# Fitting a nanobody to an NlpC/P60 domain-containing protein

The surface that the nanobody covers on this NlpC/P60 domain-containing protein is made largely of loops, with helical stretches among them, and mixes charged side chains with exposed tryptophans. No binding measurements enter this account; every structure and effect is predicted.

Target sequence: MTVAVDTISRNALRWADEHLDSTAYTTRCLAFVEDAIERANEVEIFGGDYAGESADRYGATHTADPAPPGAFVFYRSVGDIEGIRRDWGHVGLSMGDGRVIHAWDRVRVDEASALASLSPAPGWEPLSFRGWTPLSRILEGSRPATWTTDAATAAAHQQAQWLEQDRRGSAPTR

Starting nanobody: QVQLVESGGGLVQAEGSLRLSCLVSGDISGPYVMGWYRQAPGKQREFVARIAPDGDTGYADSVRGRFTISKDNSKKTLYLQMGSLQPEDTAVYYCRLESFVYYWGQGTQVTVSS

Numbering runs sequentially along each chain, without an antibody scheme. Initially, the binder's CDR3 loop lies against target R28, A31, E34, D49 and W88, while CDR2 and the framework reach target R39, E44 and R143 to T149. Each design modifies the best so far, called the incumbent.

## Design 1: R50Y and Y102R

Were the binder to take on R50Y and Y102R, the predicted result would be a large loss of binding. In CDR2, R50 lies against target W147, near the like-charged R39. In CDR3, Y102 nestles among target L30, A31, E34 and D49, hydrogen-bonding to E34 and the A31 and D49 backbones. Arginine may not reproduce that fit, but no reliable pose emerges to show it.

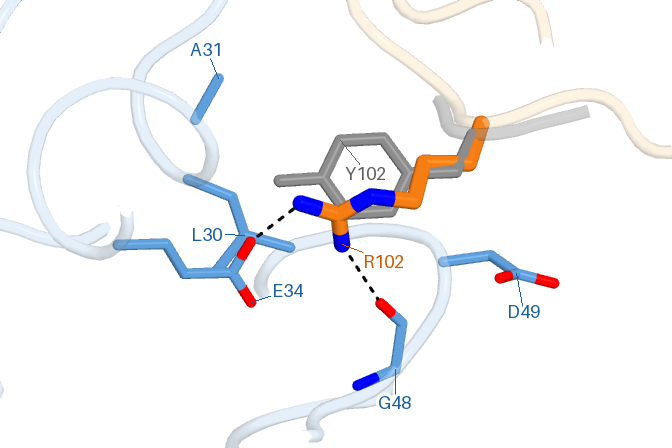
Y102R beside target L30, A31, E34 and D49, with the old side chain gray, the new one orange and target residues blue. In every panel, a dashed line is a polar contact in that particular model; the description keeps to bonds found in a majority of the models.

## Design 2: R50D and G58E

Relative to the incumbent, R50D with G58E is predicted to favor complex formation. Both new CDR2 carboxylates form salt bridges with target R39, where binder R50 had placed a like charge. Trading repulsion for attraction plausibly outweighs the hydrogen bonds that binder D56 and Y103 lose as the pose shifts. This becomes the incumbent.

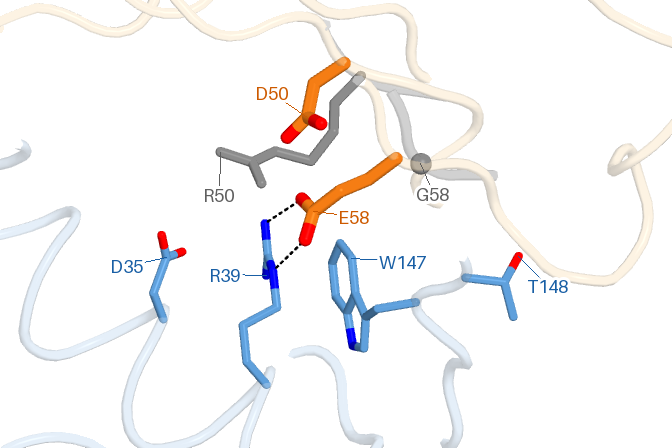
R50D and G58E near target D35, R39 and W147.

## Design 3: E58G and Y102D

All told, the E58G, Y102D variant is expected to bind much more weakly, and no dependable pose is found. Glycine cannot pair with target R39, and aspartate would put negative charge near target E34 and D49. Either could hurt.

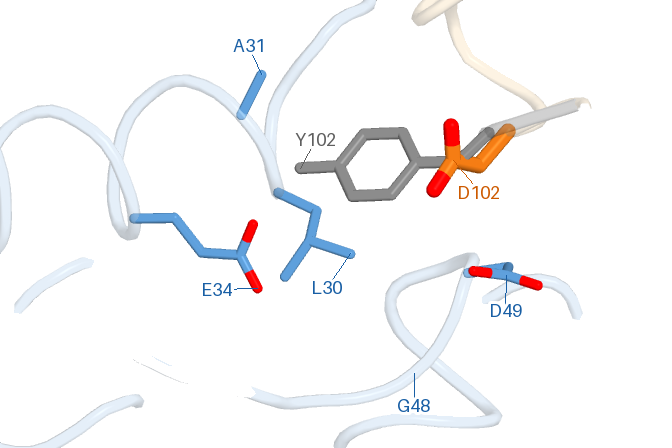
Y102D, overlaid on the earlier pose, near target A31, E34 and D49.

## Design 4: P53S and V101F

Adopting P53S and V101F would bring a steep drop in predicted binding. Binder P53 in CDR2 has no lasting target contact, whereas V101 in CDR3 rests against target Y50 and W88. Phenylalanine may crowd those rings, or losing proline may loosen CDR2; the pose is too uncertain to tell.

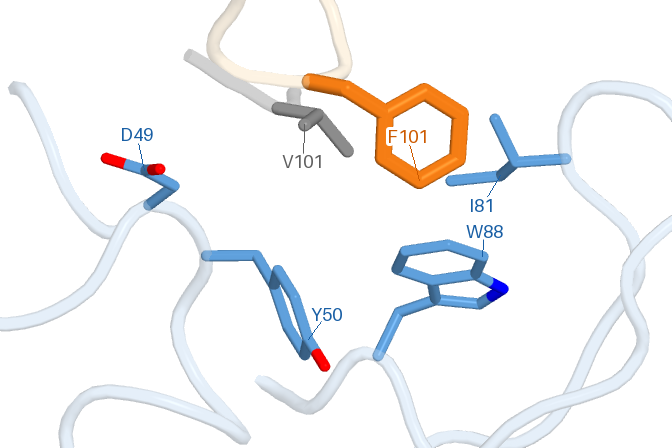
V101F, overlaid on the earlier pose, near target Y50, I81 and W88.

## Design 5: Y59L and Y103H

In the model, Y59L with Y103H strongly disfavors complex formation. The pose shifts, and CDR2 position 59 loses its backbone hydrogen bond with target T148, while H103 in CDR3 hydrogen-bonds to target E82, which tyrosine had leaned on. Leucine has the same backbone groups, so the lost bond probably reflects altered positioning.

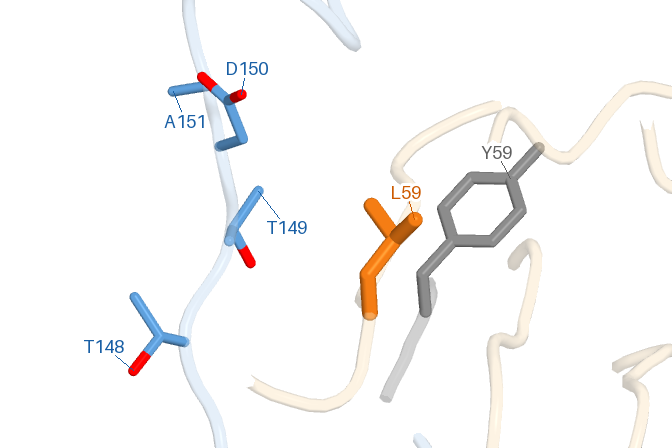
Y59L beside target T148, T149 and D150.

## Design 6: E58G and S99G

Overall, the E58G, S99G variant is predicted to bind more weakly. Binder position 58 gives up its salt bridge and packing with target R39, while CDR3 position 99 only grazes the target either way. The lost bridge is the likelier cause, though glycine may also loosen CDR3. This milder decline implicates Y102D in design 3.

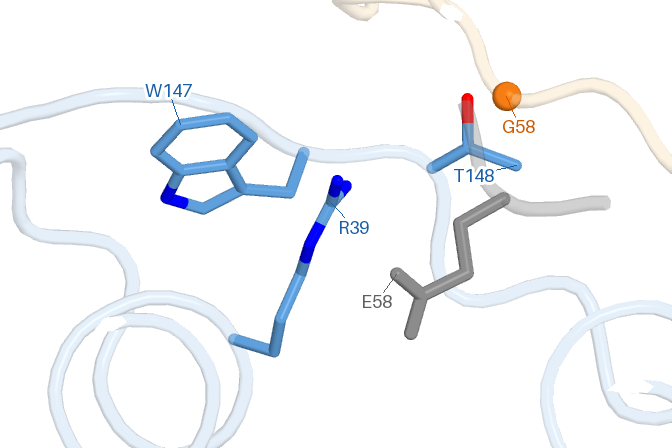
E58G near target R39, W147 and T148.

## Design 7: E98S and V101F

With E98S and V101F, the binder would suffer a large computed loss of binding, and its placement becomes uncertain. Serine cannot keep the salt bridge from CDR3's E98 to target R28, although it removes a like charge near target D35. Crowding by binder F101 is again possible.

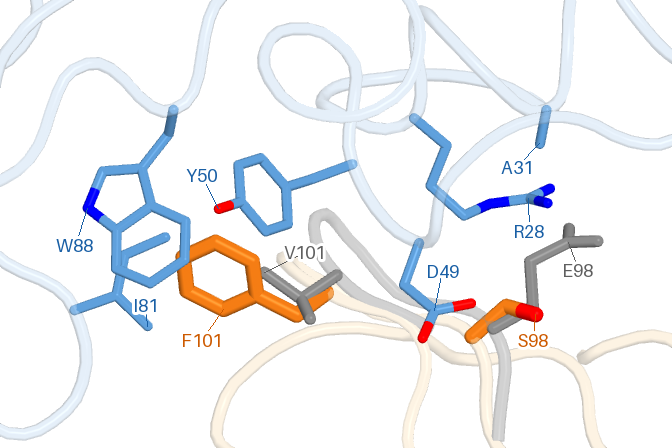
V101F and E98S, overlaid on the earlier pose, near target R28, Y50 and W88.

## Design 8: T57I and Y103S

Against the incumbent, T57I with Y103S is predicted to disfavor the complex heavily. Isoleucine lacks a hydroxyl, which may matter because T57 in CDR2 hydrogen-bonds to target D150. Serine removes the binder's ring from target E82. No trustworthy pose is available to separate these effects.

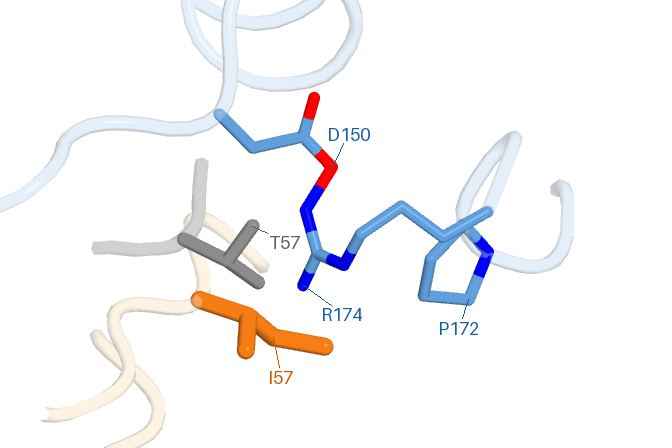
T57I near target D150, P172 and R174.

## Design 9: V101F and Y102D

On balance, the V101F, Y102D variant is modelled as binding far more weakly, with no settled pose. It adds bulk beside target Y50 and W88 and negative charge beside target E34, potentially disturbing adjacent CDR3 anchors.

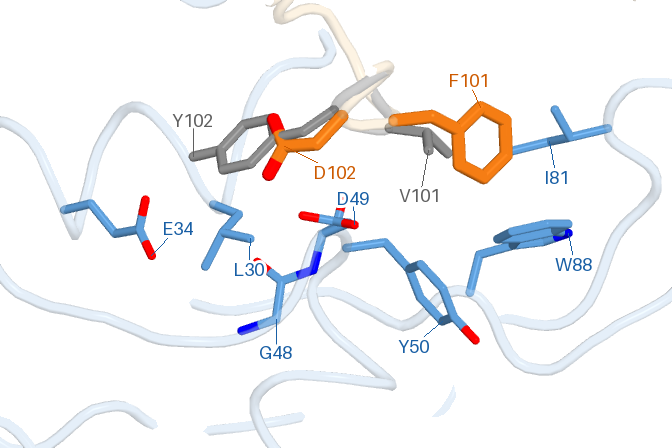
Y102D and V101F, overlaid on the earlier pose, near target E34, D49, Y50 and W88.

## Design 10: D50R and Y102D

Introducing D50R and Y102D would sharply reduce predicted binding. Binder position 50 exchanges its salt bridge with target R39 for a like charge. The starting design docks with that arginine, so the absence of a credible pose here points more toward Y102D.

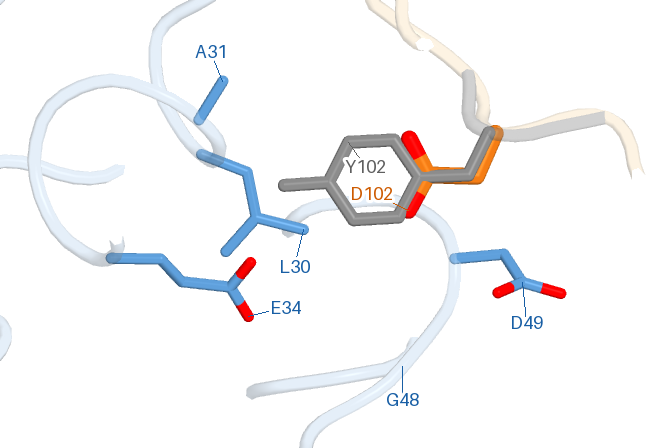
Y102D, overlaid on the earlier pose, beside target L30, E34 and D49.

## Design 11: F100L and Y103K

Compared with the incumbent, F100L with Y103K seems, in the model, to disfavor association greatly. F100 in CDR3 sits against target I81, W88 and W124, and binder Y103 against target E82. Leucine stays hydrophobic and lysine could pair with E82, yet no convincing pose results, leaving the decline unexplained.

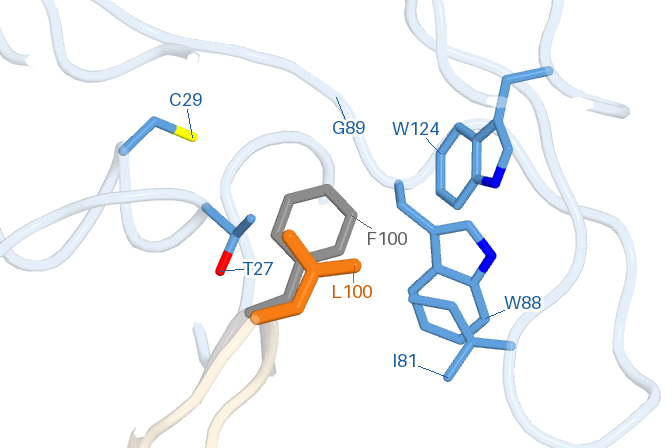
F100L, overlaid on the earlier pose, near target I81, W88 and W124.

## Design 12: S99F and Y102T

Taken together, S99F and Y102T give much weaker predicted binding and an unresolved pose. Phenylalanine adds bulk where binder S99 merely brushes target R28. Threonine keeps a hydroxyl but is probably too short to span target L30, A31 and E34 as tyrosine does.

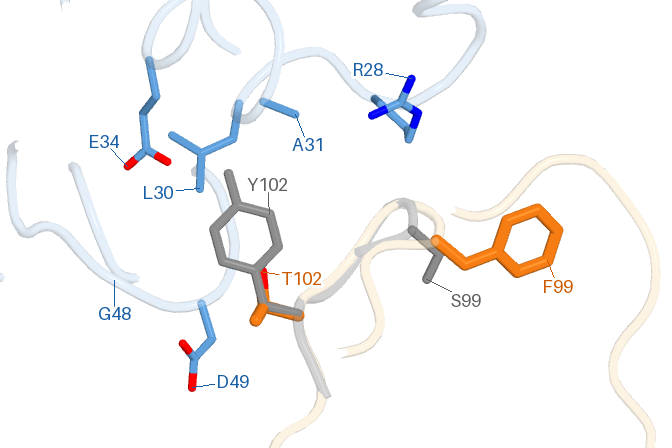
Y102T and S99F, overlaid on the earlier pose, near target R28, A31 and E34.

## Design 13: F100K and Y102N

Were the binder to carry F100K and Y102N, a large loss of binding would be expected. In a shifted pose, binder K100 keeps target I81 and W124 and hydrogen-bonds to the G89 backbone, but leaves W88. Binder N102 holds target D49 yet loses L30, A31 and E34, suggesting that the backbone bond cannot stand in for tyrosine's side chain.

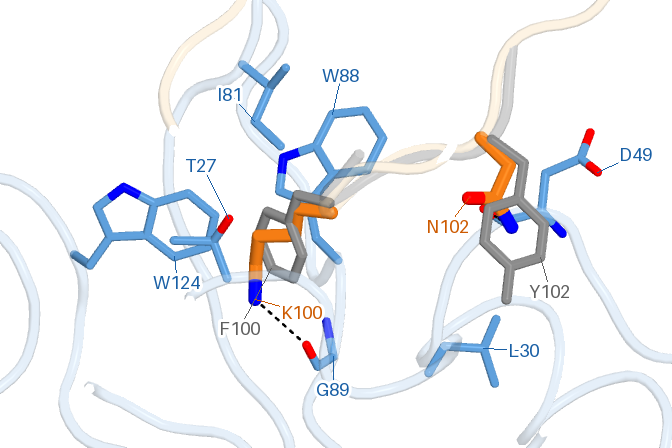
F100K and Y102N among target L30, D49, I81, G89 and W124.

## Design 14: D50T and F100Y

Relative to the incumbent, D50T with F100Y appears to favor the predicted complex. Binder T50 drops the salt bridge to target R39, and Y100 keeps target I81 and W124 but not W88. Those losses do not explain the gain. A shifted pose might, adding hydrogen bonds from binder D54 to target H157 and binder D61 to target T148. Both replacements carry forward.

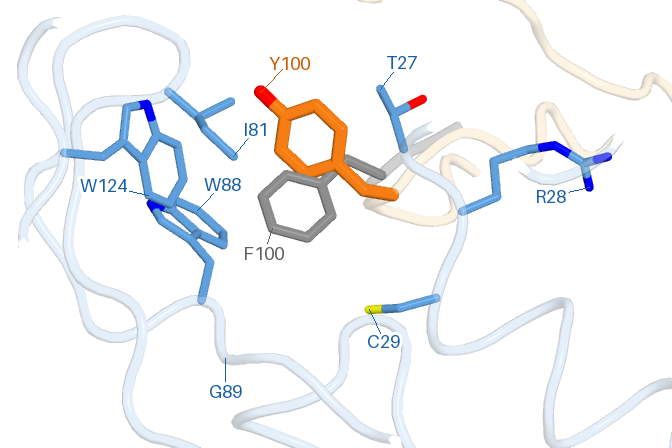
F100Y near target I81, W88 and W124.

## Design 15: Y32E and Y102K

All told, the Y32E, Y102K variant is computed to bind far more weakly. CDR1 position 32 loses only a glancing contact with target R28. Binder K102 forms a salt bridge with target E34 and retains D49, but abandons L30 and A31. Complementary charge apparently does not replace the ring's fit, though Y32E may contribute.

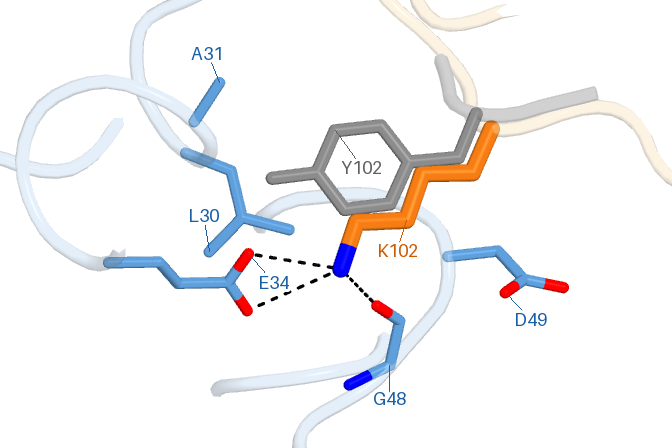
Y102K beside target L30, E34, G48 and D49.

## Design 16: G55F and S99A

Taking on G55F and S99A would leave predicted binding about unchanged. In CDR2, G55 skims target T153 and phenylalanine finds no stable partner, while binder position 99 stays marginal beside target R28. Binder D54 loses its bond to target H157 at little apparent cost. The incumbent stays.

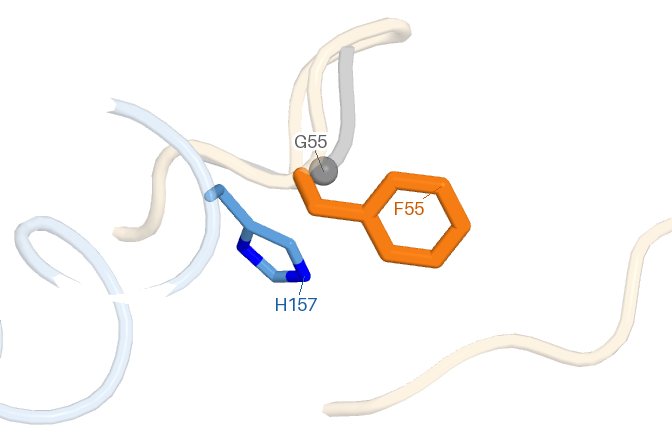
G55F near target H157.

## Design 17: D54A and V101E

Set against the incumbent, D54A with V101E strongly disfavors the modelled complex. The binder docks differently: CDR2 position 54 moves from target H157 to R106, and position 101 leaves target Y50 and W88 to hydrogen-bond with the E82 backbone. A carboxylate plausibly suits valine's aromatic surroundings poorly.

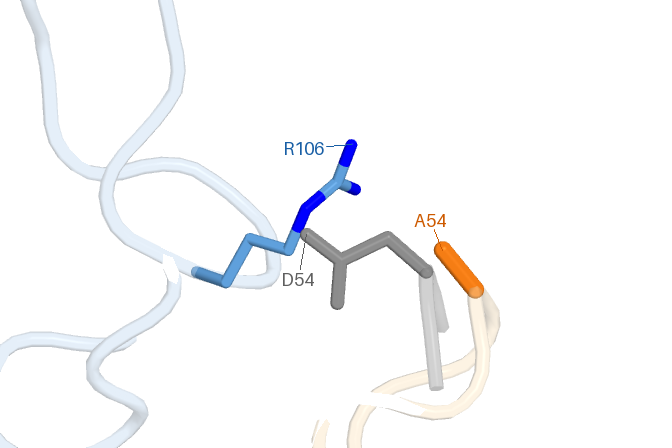
D54A near target R106, with the old binder overlaid on the new pose.

## Design 18: D56N and Y100Q

Altogether, the D56N, Y100Q variant is predicted to bind more strongly. CDR2 position 56 sheds a negative charge and a faint contact with target H157. Binder Q100 retains target I81 but loses W124, and binder D54's bond to H157 disappears. The contacts do not explain the gain, but a ring at position 100 appears dispensable. This becomes the incumbent.

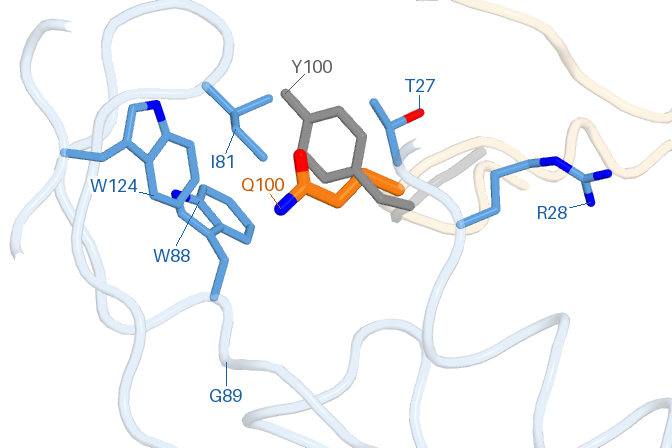
Y100Q near target I81, W88 and W124.

## The resulting nanobody

Design 18 is the overall best, differing from the start by R50T, D56N, G58E and F100Q. Its interface is confidently modelled and its predicted binding is much stronger than the starting design's.

Final sequence: QVQLVESGGGLVQAEGSLRLSCLVSGDISGPYVMGWYRQAPGKQREFVATIAPDGNTEYADSVRGRFTISKDNSKKTLYLQMGSLQPEDTAVYYCRLESQVYYWGQGTQVTVSS

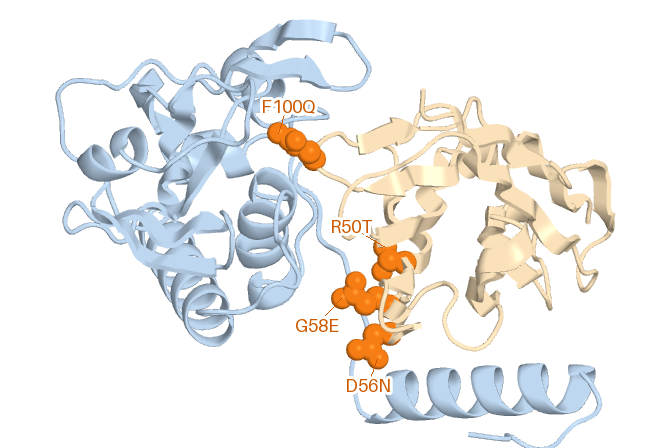
The whole final complex, with the target pale blue, the binder pale orange and side chains that differ from the start as orange spheres.

## What this target wants

The predictions favor tyrosine at binder position 102, fitted among target L30, A31, E34 and D49, and a compact hydrophobic valine at 101 against target W88. They favor glutamate at binder 58 and 98, pairing with target R39 and R28. Binder position 50 does well with aspartate or neutral threonine, and 100 accepts an aromatic ring or glutamine against target I81.

Further support comes from binder Y59 and D61 at target T146 to T148, and from framework E46, F47 and W104 at target R143, W147 and D49, respectively.

Because replacements come in pairs, individual preferences remain inferences. The predictions discourage positive charge facing target R39, bulk or negative charge at binder 101 and, most consistently, replacing binder Y102.